User: A tryptophan stands out in the site on this target, a winged helix-turn-helix domain-containing protein from Xanthomonadaceae. How does a 67-residue minibinder sit around it?

Target: MGEPNVKPLPPQTQVVLDHLRRHSHLTSWQAEGVYRIRRLASRVDELRAAGFEIETQTCEDASGQRYTRYRLSRRQRRSKAPLLEARRAPKQYRVDALLQLYRNYCTDELGLDANDATEEVAAFTKFLLEKNA

Starting binder: SRRKRRFLRRLIRFFYRLRRKYRYYRRLARRSRRARRIARELFHYLALLEIIIGDLIEDIEDEEEDE

Predicted structure:
């Protein structure tokens, strides 16, 4: 009885699994935007076939458009059992650019001074590092 | 935690600010390669931010269960 099969997953399917183990959920537009994965439902089917418990939730955005949110079960998200080798992290330059935009938001829109904006960016950076470790 | 809730509020406002910019450049993308490139970049940032916001919400909820 048991454990999901340890056989190698297809590359994009492994990226989806790695994401679902680290983060609360994944949607098709997030998969496209972050990982350039265009057929998330197919990758989820592959994970289910490999024994992973993936929950599906239909959601609506503010405009009333329906979308699907995928989530690894709480049991499997919290499992420490080793899985396949982790995929390469997202490119660092995208994170740096996002952090710069957030800094500009802090100063230009929130009115924070340079020191407070630096503290806000440091908190954001620390959170990202905690989730990617 | 009060600091995490403030951080969450600021990230959500930032998300909607970028989403407004994305919608603006998305409309211009039909006529401008520069606007199309900017819209694509904003789409990537929005996708990343939604993941980050979801993770932060889950962390806040987990901390409240432990307290």
């Amino acid at each position: 009885m048991g454990e999901p099969n340890v056989k190698p997953l297809p590359p994009q399917t492994q990226v989806v699994l790695d994401h679902l183990r680290r983060h609360s959920h994944l949607t098709s537009w997030q998969a496209e935007g972050v990982y350039r994965i265009r057929r998330l439902a197919s990758r989820v089917d592959e994970l289910r076939a490999a024994g992973f418990e993936i929950e599906t939730q239909t959601c609506e955005d503010a405009s009333g458009q329906r979308y699907t949110r995928y989530r690894l079960s709480r049991r499997q998200r919290r499992s420490k059992a080793p899985l396949l080798e982790a995929r390469r992290a997202p490119k660092q330059y995208r994170v740096d650019a996002l952090l710069q935009l957030y800094r500009n938001y802090c100063t230009d829109e929130l009115g924070l001074d340079a020191n407070d904006a630096t503290e806000e960016v440091a908190a954001f950076t620390k959170f990202l590092l905690e989730k990617n470790a | 935690s009060r600091r995490k809730r403030r951080f969450l509020r600021r990230l959500i406002r930032f998300f909607y600010r970028l989403r407004r910019k994305y919608r603006y450049y998305r409309r211009l993308a039909r006529r401008s390669r520069r606007a199309r490139r900017i819209a694509r970049e904003l789409f990537h940032y929005l996708a990343l931010l939604e993941i980050i916001i979801g993770d932060l919400i889950e962390d806040i909820e987990d901390e409240e269960e432990d307290e």

Model: Every structure and outcome here is computed, and none comes from a binding measurement. That tryptophan, target W29, meets F15 from the binder's first helix and F43, L46, A47 and E50 from its second. Both helices also cover a hydrophobic target surface that includes L98, Y102, F124 and F127. The starting binder is our baseline until a mutant improves on it.

User: Binder Y45 rests on target A97, L98 and L101, and binder L49 on target L98 and F124. How does Y45M/L49W alter the way the binder recognises the target?

Model: Predicted recognition worsens, so the baseline stays. Both new side chains keep the old partners, and W49 adds target Y102. However, binder L11 loses Y102 and binder I52 loses target F124, suggesting that the bulky tryptophan crowds its neighbours.

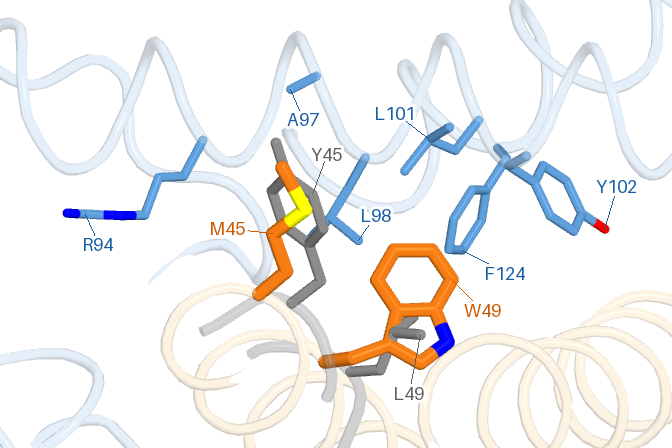
Y45M/L49W near target L98, L101, Y102 and F124, with old side chains gray, new ones orange and target residues blue. These views use one predicted model apiece and draw its polar contacts as dashes; a bond that most other predictions lack is treated as absent in the text.

User: Binder I51 nestles among target H19, H23, Q30 and V34, while binder D62 has no lasting partner. I51H/D62W: keep or toss, binding-wise?

Model: Toss; predicted binding worsens. Neither new residue settles against the target, and binder F43 and H44 lose contacts at target G33. Polar histidine probably fills isoleucine's niche poorly, though the pair does not isolate that effect.

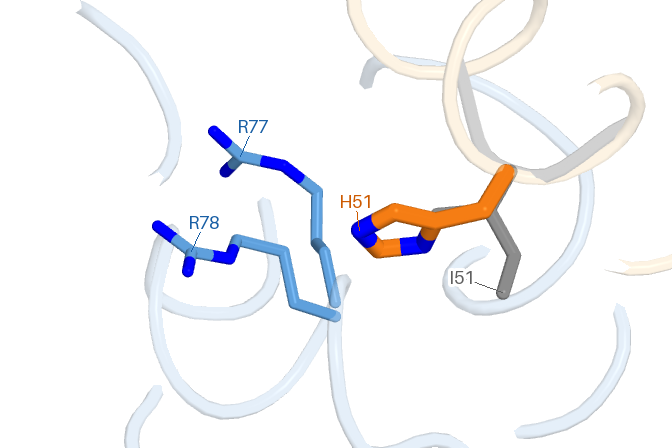
I51H with target R77 and R78, the old binder overlaid on the new pose.

User: Binder E58 forms salt bridges with target R71 and R77, and binder D59 with target K131. Is complex formation favoured or disfavoured by E58D/D59W?

Model: Neither; predicted formation is about the same, and the baseline stands. The shorter D58 keeps R71 and touches target S24, while W59 lies against target F127 and E130. New packing may offset the lost charge pairs.

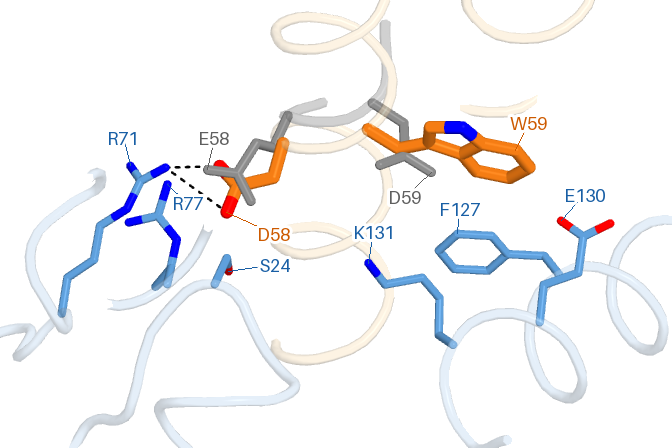
E58D/D59W among target S24, R71, R77, F127, E130 and K131.

User: In the first helix, binder R17 leans on target Y105 and pairs with target E109. Does R17S reduce binding?

Model: No, it increases predicted binding, and this mutant becomes the baseline. Serine still touches Y105 and hydrogen-bonds to E109, while binder K21 takes up the salt bridge. A small polar residue may leave that lysine room to approach. Elsewhere, binder E50 loses its hydrogen bonds to the target, so the contacts explain the gain only partly.

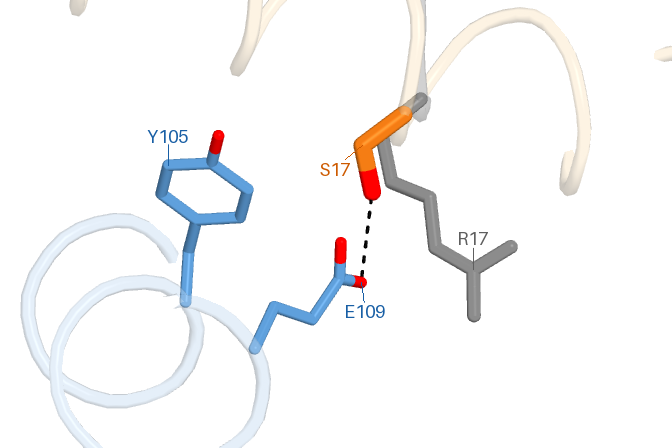
R17S beside target Y105 and E109.

User: Binder F7 lies on target F124 and F127. Binder H44 touches target G33 and R94 and hydrogen-bonds to the G33 backbone. Suppose someone swaps in F7L/H44R. Is that an upgrade for binding?

Model: Yes, a predicted upgrade, and both replacements join the baseline. L7 keeps both aromatic partners and adds target A123, while binder K4 and R6 gain salt bridges to target E130 and E120, respectively. R44 sits near the like-charged target R36, hardly an obvious benefit. The first helix may seat better, but neither replacement can take sole credit.

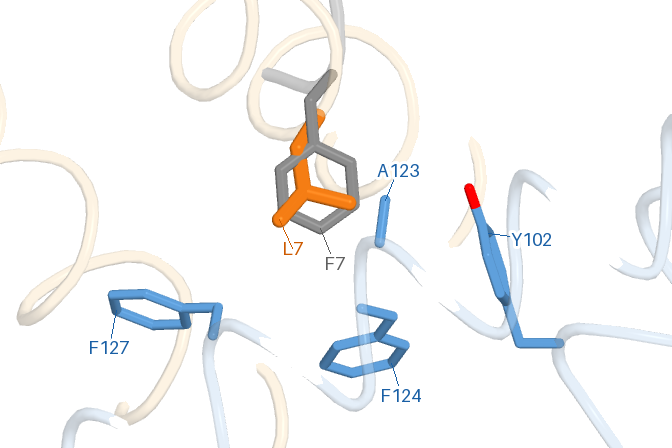
F7L near target Y102, A123, F124 and F127.

User: Binder L46 and E50 both press against target W29, and E50's hydrogen bonds to target W29 and Q30 come and go between predictions. Should I expect L46A/E50S to boost binding?

Model: Yes, a large boost is predicted, and both enter the baseline. A46 and S50 still touch W29, serine hydrogen-bonds to Q30, and binder L49 picks up target F124. Smaller side chains a helical turn apart plausibly make room for the broad indole ring, letting the helix settle closer.

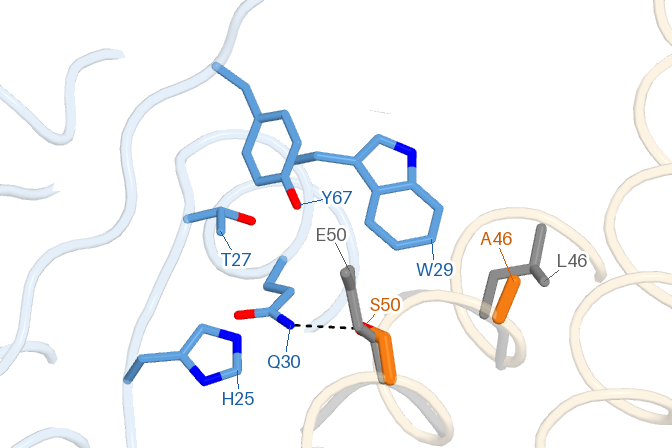
L46A/E50S around target W29 and Q30.

User: Binder R6 and R10 both pair with target E120, and R10 also touches target L110. How does R6A/R10M alter recognition?

Model: Predicted recognition is essentially unchanged, so the baseline keeps its arginines. A6 makes no lasting contact, while M10 lies against target Y102, L110 and E120. Either methionine's packing compensates, or these salt bridges contribute little.

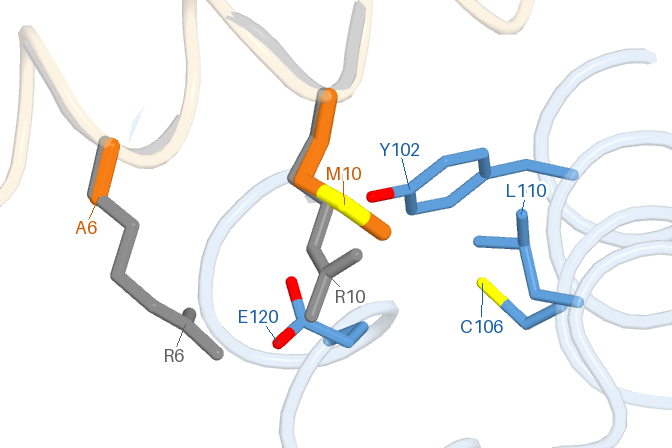
R6A/R10M near target Y102, L110 and E120.

User: Binder R10 therefore still reaches target L110 and E120. R10K: keep or toss?

Model: Either. Computed binding is about the same, and R10 stays. Lysine preserves the E120 salt bridge but leaves L110, so arginine's particular shape seems unnecessary here.

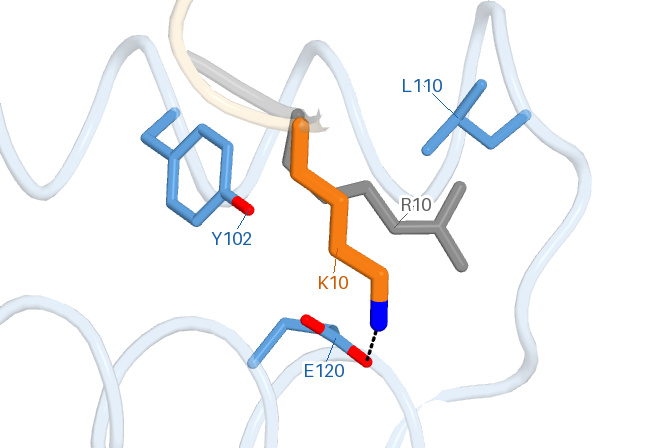
R10K beside target Y102, L110 and E120.

User: Binder Y45 now covers target R94, A97, L98 and L101. Is complex formation favoured or disfavoured by Y45A?

Model: Favoured in the predictions, making this the new baseline. Alanine trades those partners for target Y93. Binder E41 also touches and hydrogen-bonds to Y93, and binder R44 gains a hydrogen bond to the target G33 backbone. Removing the ring probably lets the target loop carrying Y93 come in against the helix, space that the earlier methionine may not offer.

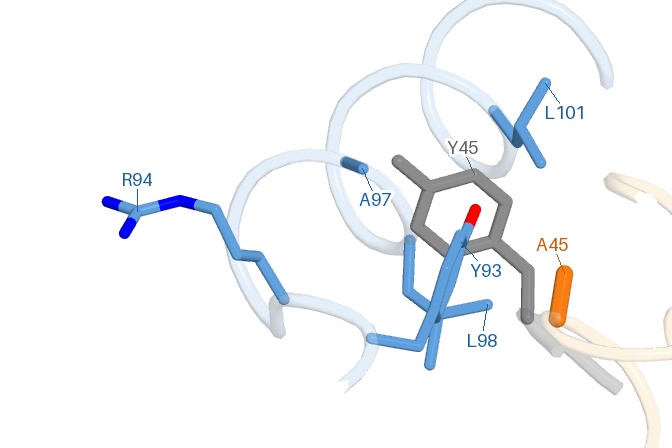
Y45A among target Y93, R94, A97, L98 and L101.

User: Binder R44 now hydrogen-bonds to the target backbone at G33, V34 and K91. Binder D55 hydrogen-bonds to target H23 and the S24 backbone. Does R44Q/D55W reduce binding?

Model: Yes, it reduces predicted binding, and neither is kept. Q44 only grazes G33, W55 turns to target F127 and K131, and binder E41 and A45 lose target Y93. Both replacements give up hydrogen bonds, so either could be responsible.

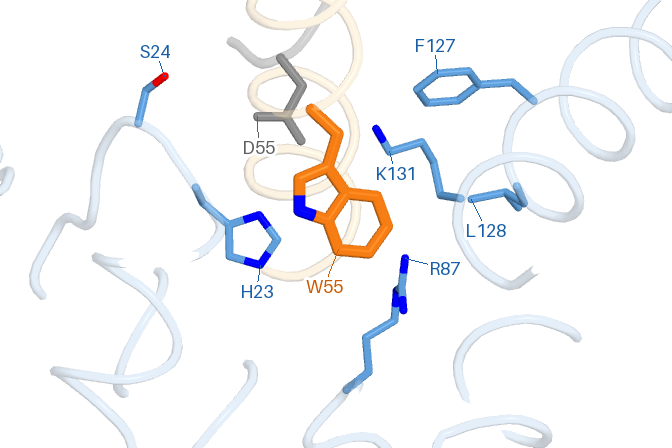
D55W near target H23, S24, F127 and K131.

User: Binder K21 has a salt bridge with target E109. Suppose someone swaps in K21R. Is that an upgrade?

Model: No, more of a wash in predicted binding, so K21 remains. Arginine only brushes E109. Binder S17 and R20 also engage that glutamate in the baseline, which may make the lysine's bridge dispensable.

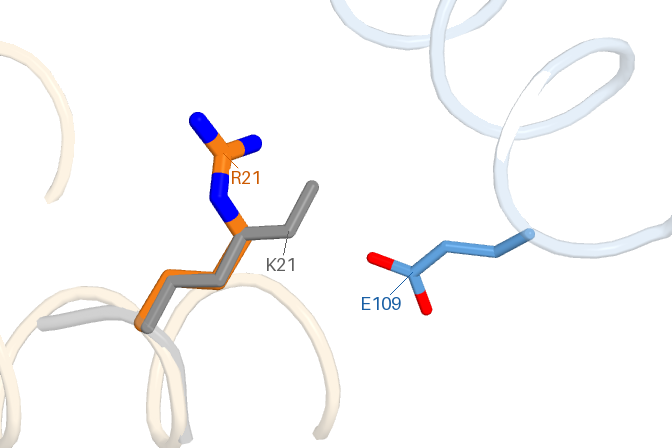
K21R beside target E109.

User: Binder R6 pairs with target E120, and binder I52 sits against target F124, F127 and L128. Should I expect R6K/I52V to boost binding?

Model: No, expect no real change, and the baseline holds. K6 loses the salt bridge, again suggesting it matters little. Valine keeps all of isoleucine's partners, so a slightly smaller branched side chain appears sufficient for this hydrophobic patch.

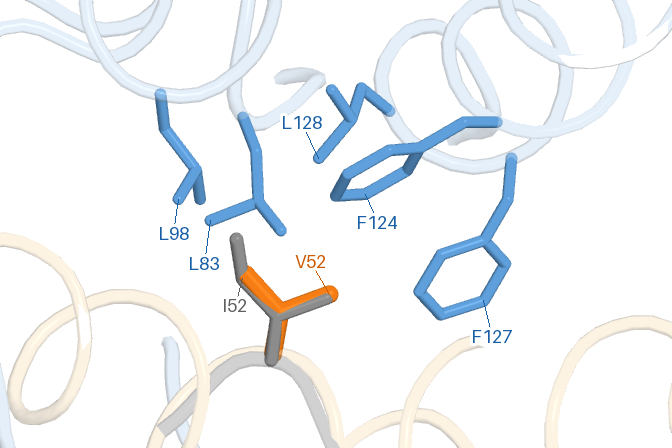
I52V against target F124, F127 and L128.

User: Besides its hydrogen bonds to the target backbone, binder R44 lies along target G33, R36 and Y93. How does R44L alone alter recognition?

Model: Modelled recognition worsens, so R44 stays. Leucine touches target V34 and R94, but its side chain cannot donate hydrogen bonds, and binder E41 and A45 again lose Y93. Arginine's reach and polar tip probably hold that loop in place, outweighing repulsion from R36. That would also fit the decline with the shorter glutamine.

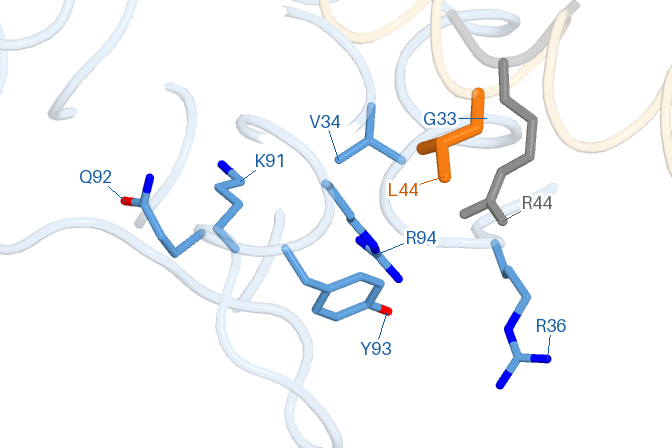
R44L among target G33, V34, R36, K91, Y93 and R94.

User: Binder F14 is surrounded by target L98, L101, Y102 and Y105, and binder L56 rests on target F127. F14E/L56K: keep or toss?

Model: Toss; predicted binding is far worse, and the binder shifts position. E14 ends up at target F124, K56 hydrogen-bonds to the target E130 backbone, and binder L7 loses F124. Burying a carboxylate where an aromatic ring sat is probably costly, although both replacements put charge on hydrophobic surface and their effects are not separated.

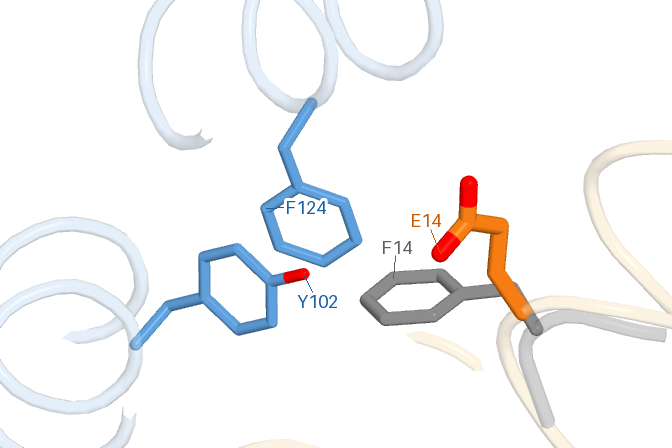
F14E with target Y102 and F124, the old binder overlaid on the new pose.

User: Binder E41 touches and hydrogen-bonds to target Y93. Is complex formation favoured or disfavoured by E41D?

Model: Neither, by the predictions, and E41 is retained. The shorter aspartate merely skims target Y93 and L101. The hydrogen bond thus seems a minor part of what holds that loop.

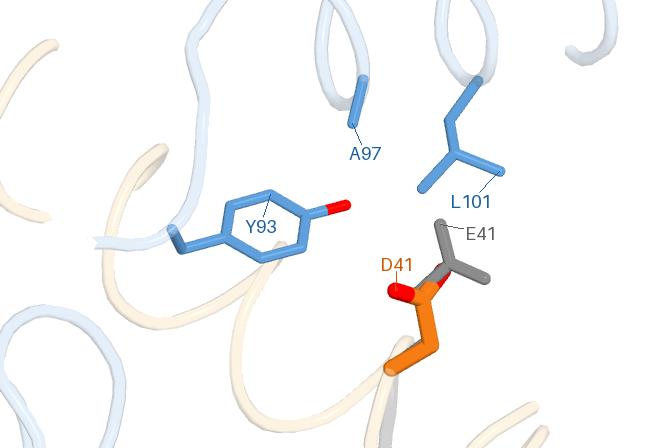
E41D near target Y93, A97 and L101.

User: Binder R10 meets target L110 and E120, while binder L48 fits among target V34, Y93, V95 and L98. Does R10S/L48V reduce binding?

Model: Yes, computed binding falls, and the baseline is unchanged. S10 hydrogen-bonds to target Y102, and V48 keeps only Y93 and L98. Binder E41 loses Y93, and binder R44 loses its bond to target G33. Valine may be too short to span this hollow, though serine also lacks the length shared by the residues tolerated at position 10.

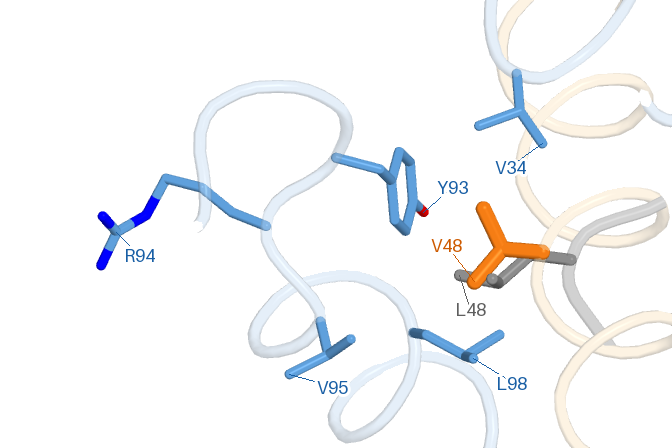
L48V among target V34, Y93, V95 and L98.

User: Binder K21 pairs with target E109, and binder D62 now pairs with target R74. Suppose someone swaps in K21R/D62A. Is that an upgrade?

Model: No, the predictions make it a wash, and neither is adopted. R21 hardly reaches E109, A62 has no stable partner, and binder E58 also loses its bridge to R74. These peripheral charge pairs probably add little because water competes for them.

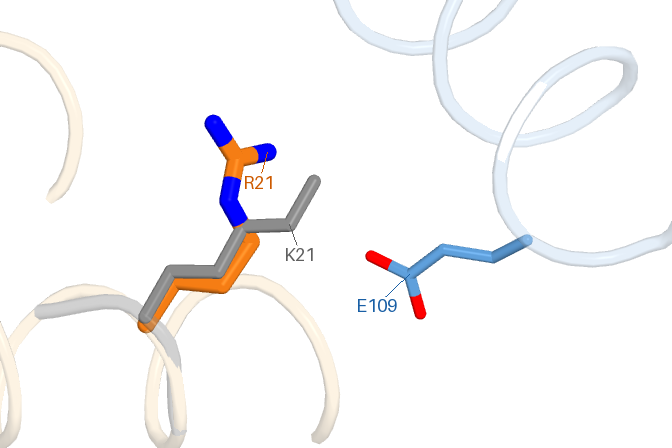
K21R next to target E109.

User: Which design comes out best overall?

Model: The one carrying F7L/R17S/H44R/Y45A/L46A/E50S. It is predicted to bind far better than the starting binder, and its interface is modelled with confidence.

Final binder: SRRKRRLLRRLIRFFYSLRRKYRYYRRLARRSRRARRIARELFRAAALLSIIIGDLIEDIEDEEEDE

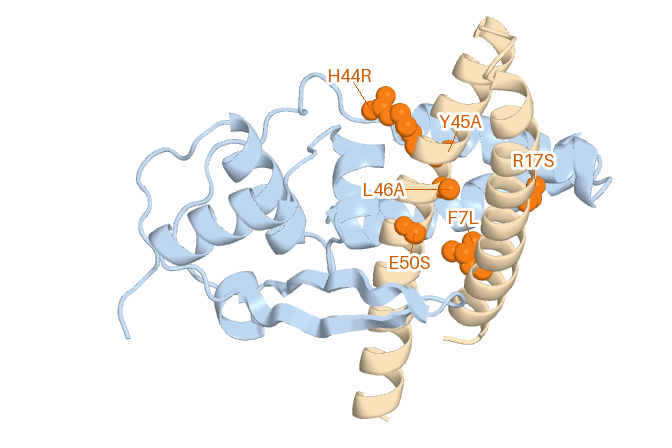
The whole final complex, with the target pale blue, the binder pale orange and side chains that differ from the start as orange spheres.

User: So what does this target want from a binder?

Model: The predictions favour a hydrophobic core with small residues where the target needs room. Binder F14 supplies a ring for target L98, L101, Y102 and Y105. Aliphatic side chains at binder positions 7, 11, 49, 52 and 56 cover the region around target F124 and F127, while binder L48 and I51 fill the niches beside target V34. Alanine at 46 with serine at 50 suits target W29, and alanine at 45 accommodates target Y93.

Among polar residues, the predictions favour serine at binder position 17, facing target E109, and arginine at 44, reaching the target backbone. Binder D55 supplies hydrogen bonds at target H23 and S24, though its own contribution is not isolated. Salt bridges from binder positions 6, 10, 21, 58, 59 and 62 look adjustable.

The clearest single replacement to avoid is leucine at binder position 44. On the evidence of paired replacements, the predictions also disfavour charge at 14 and 56, tryptophan at 49 or 55, histidine at 51, and shortening 10 and 48 together.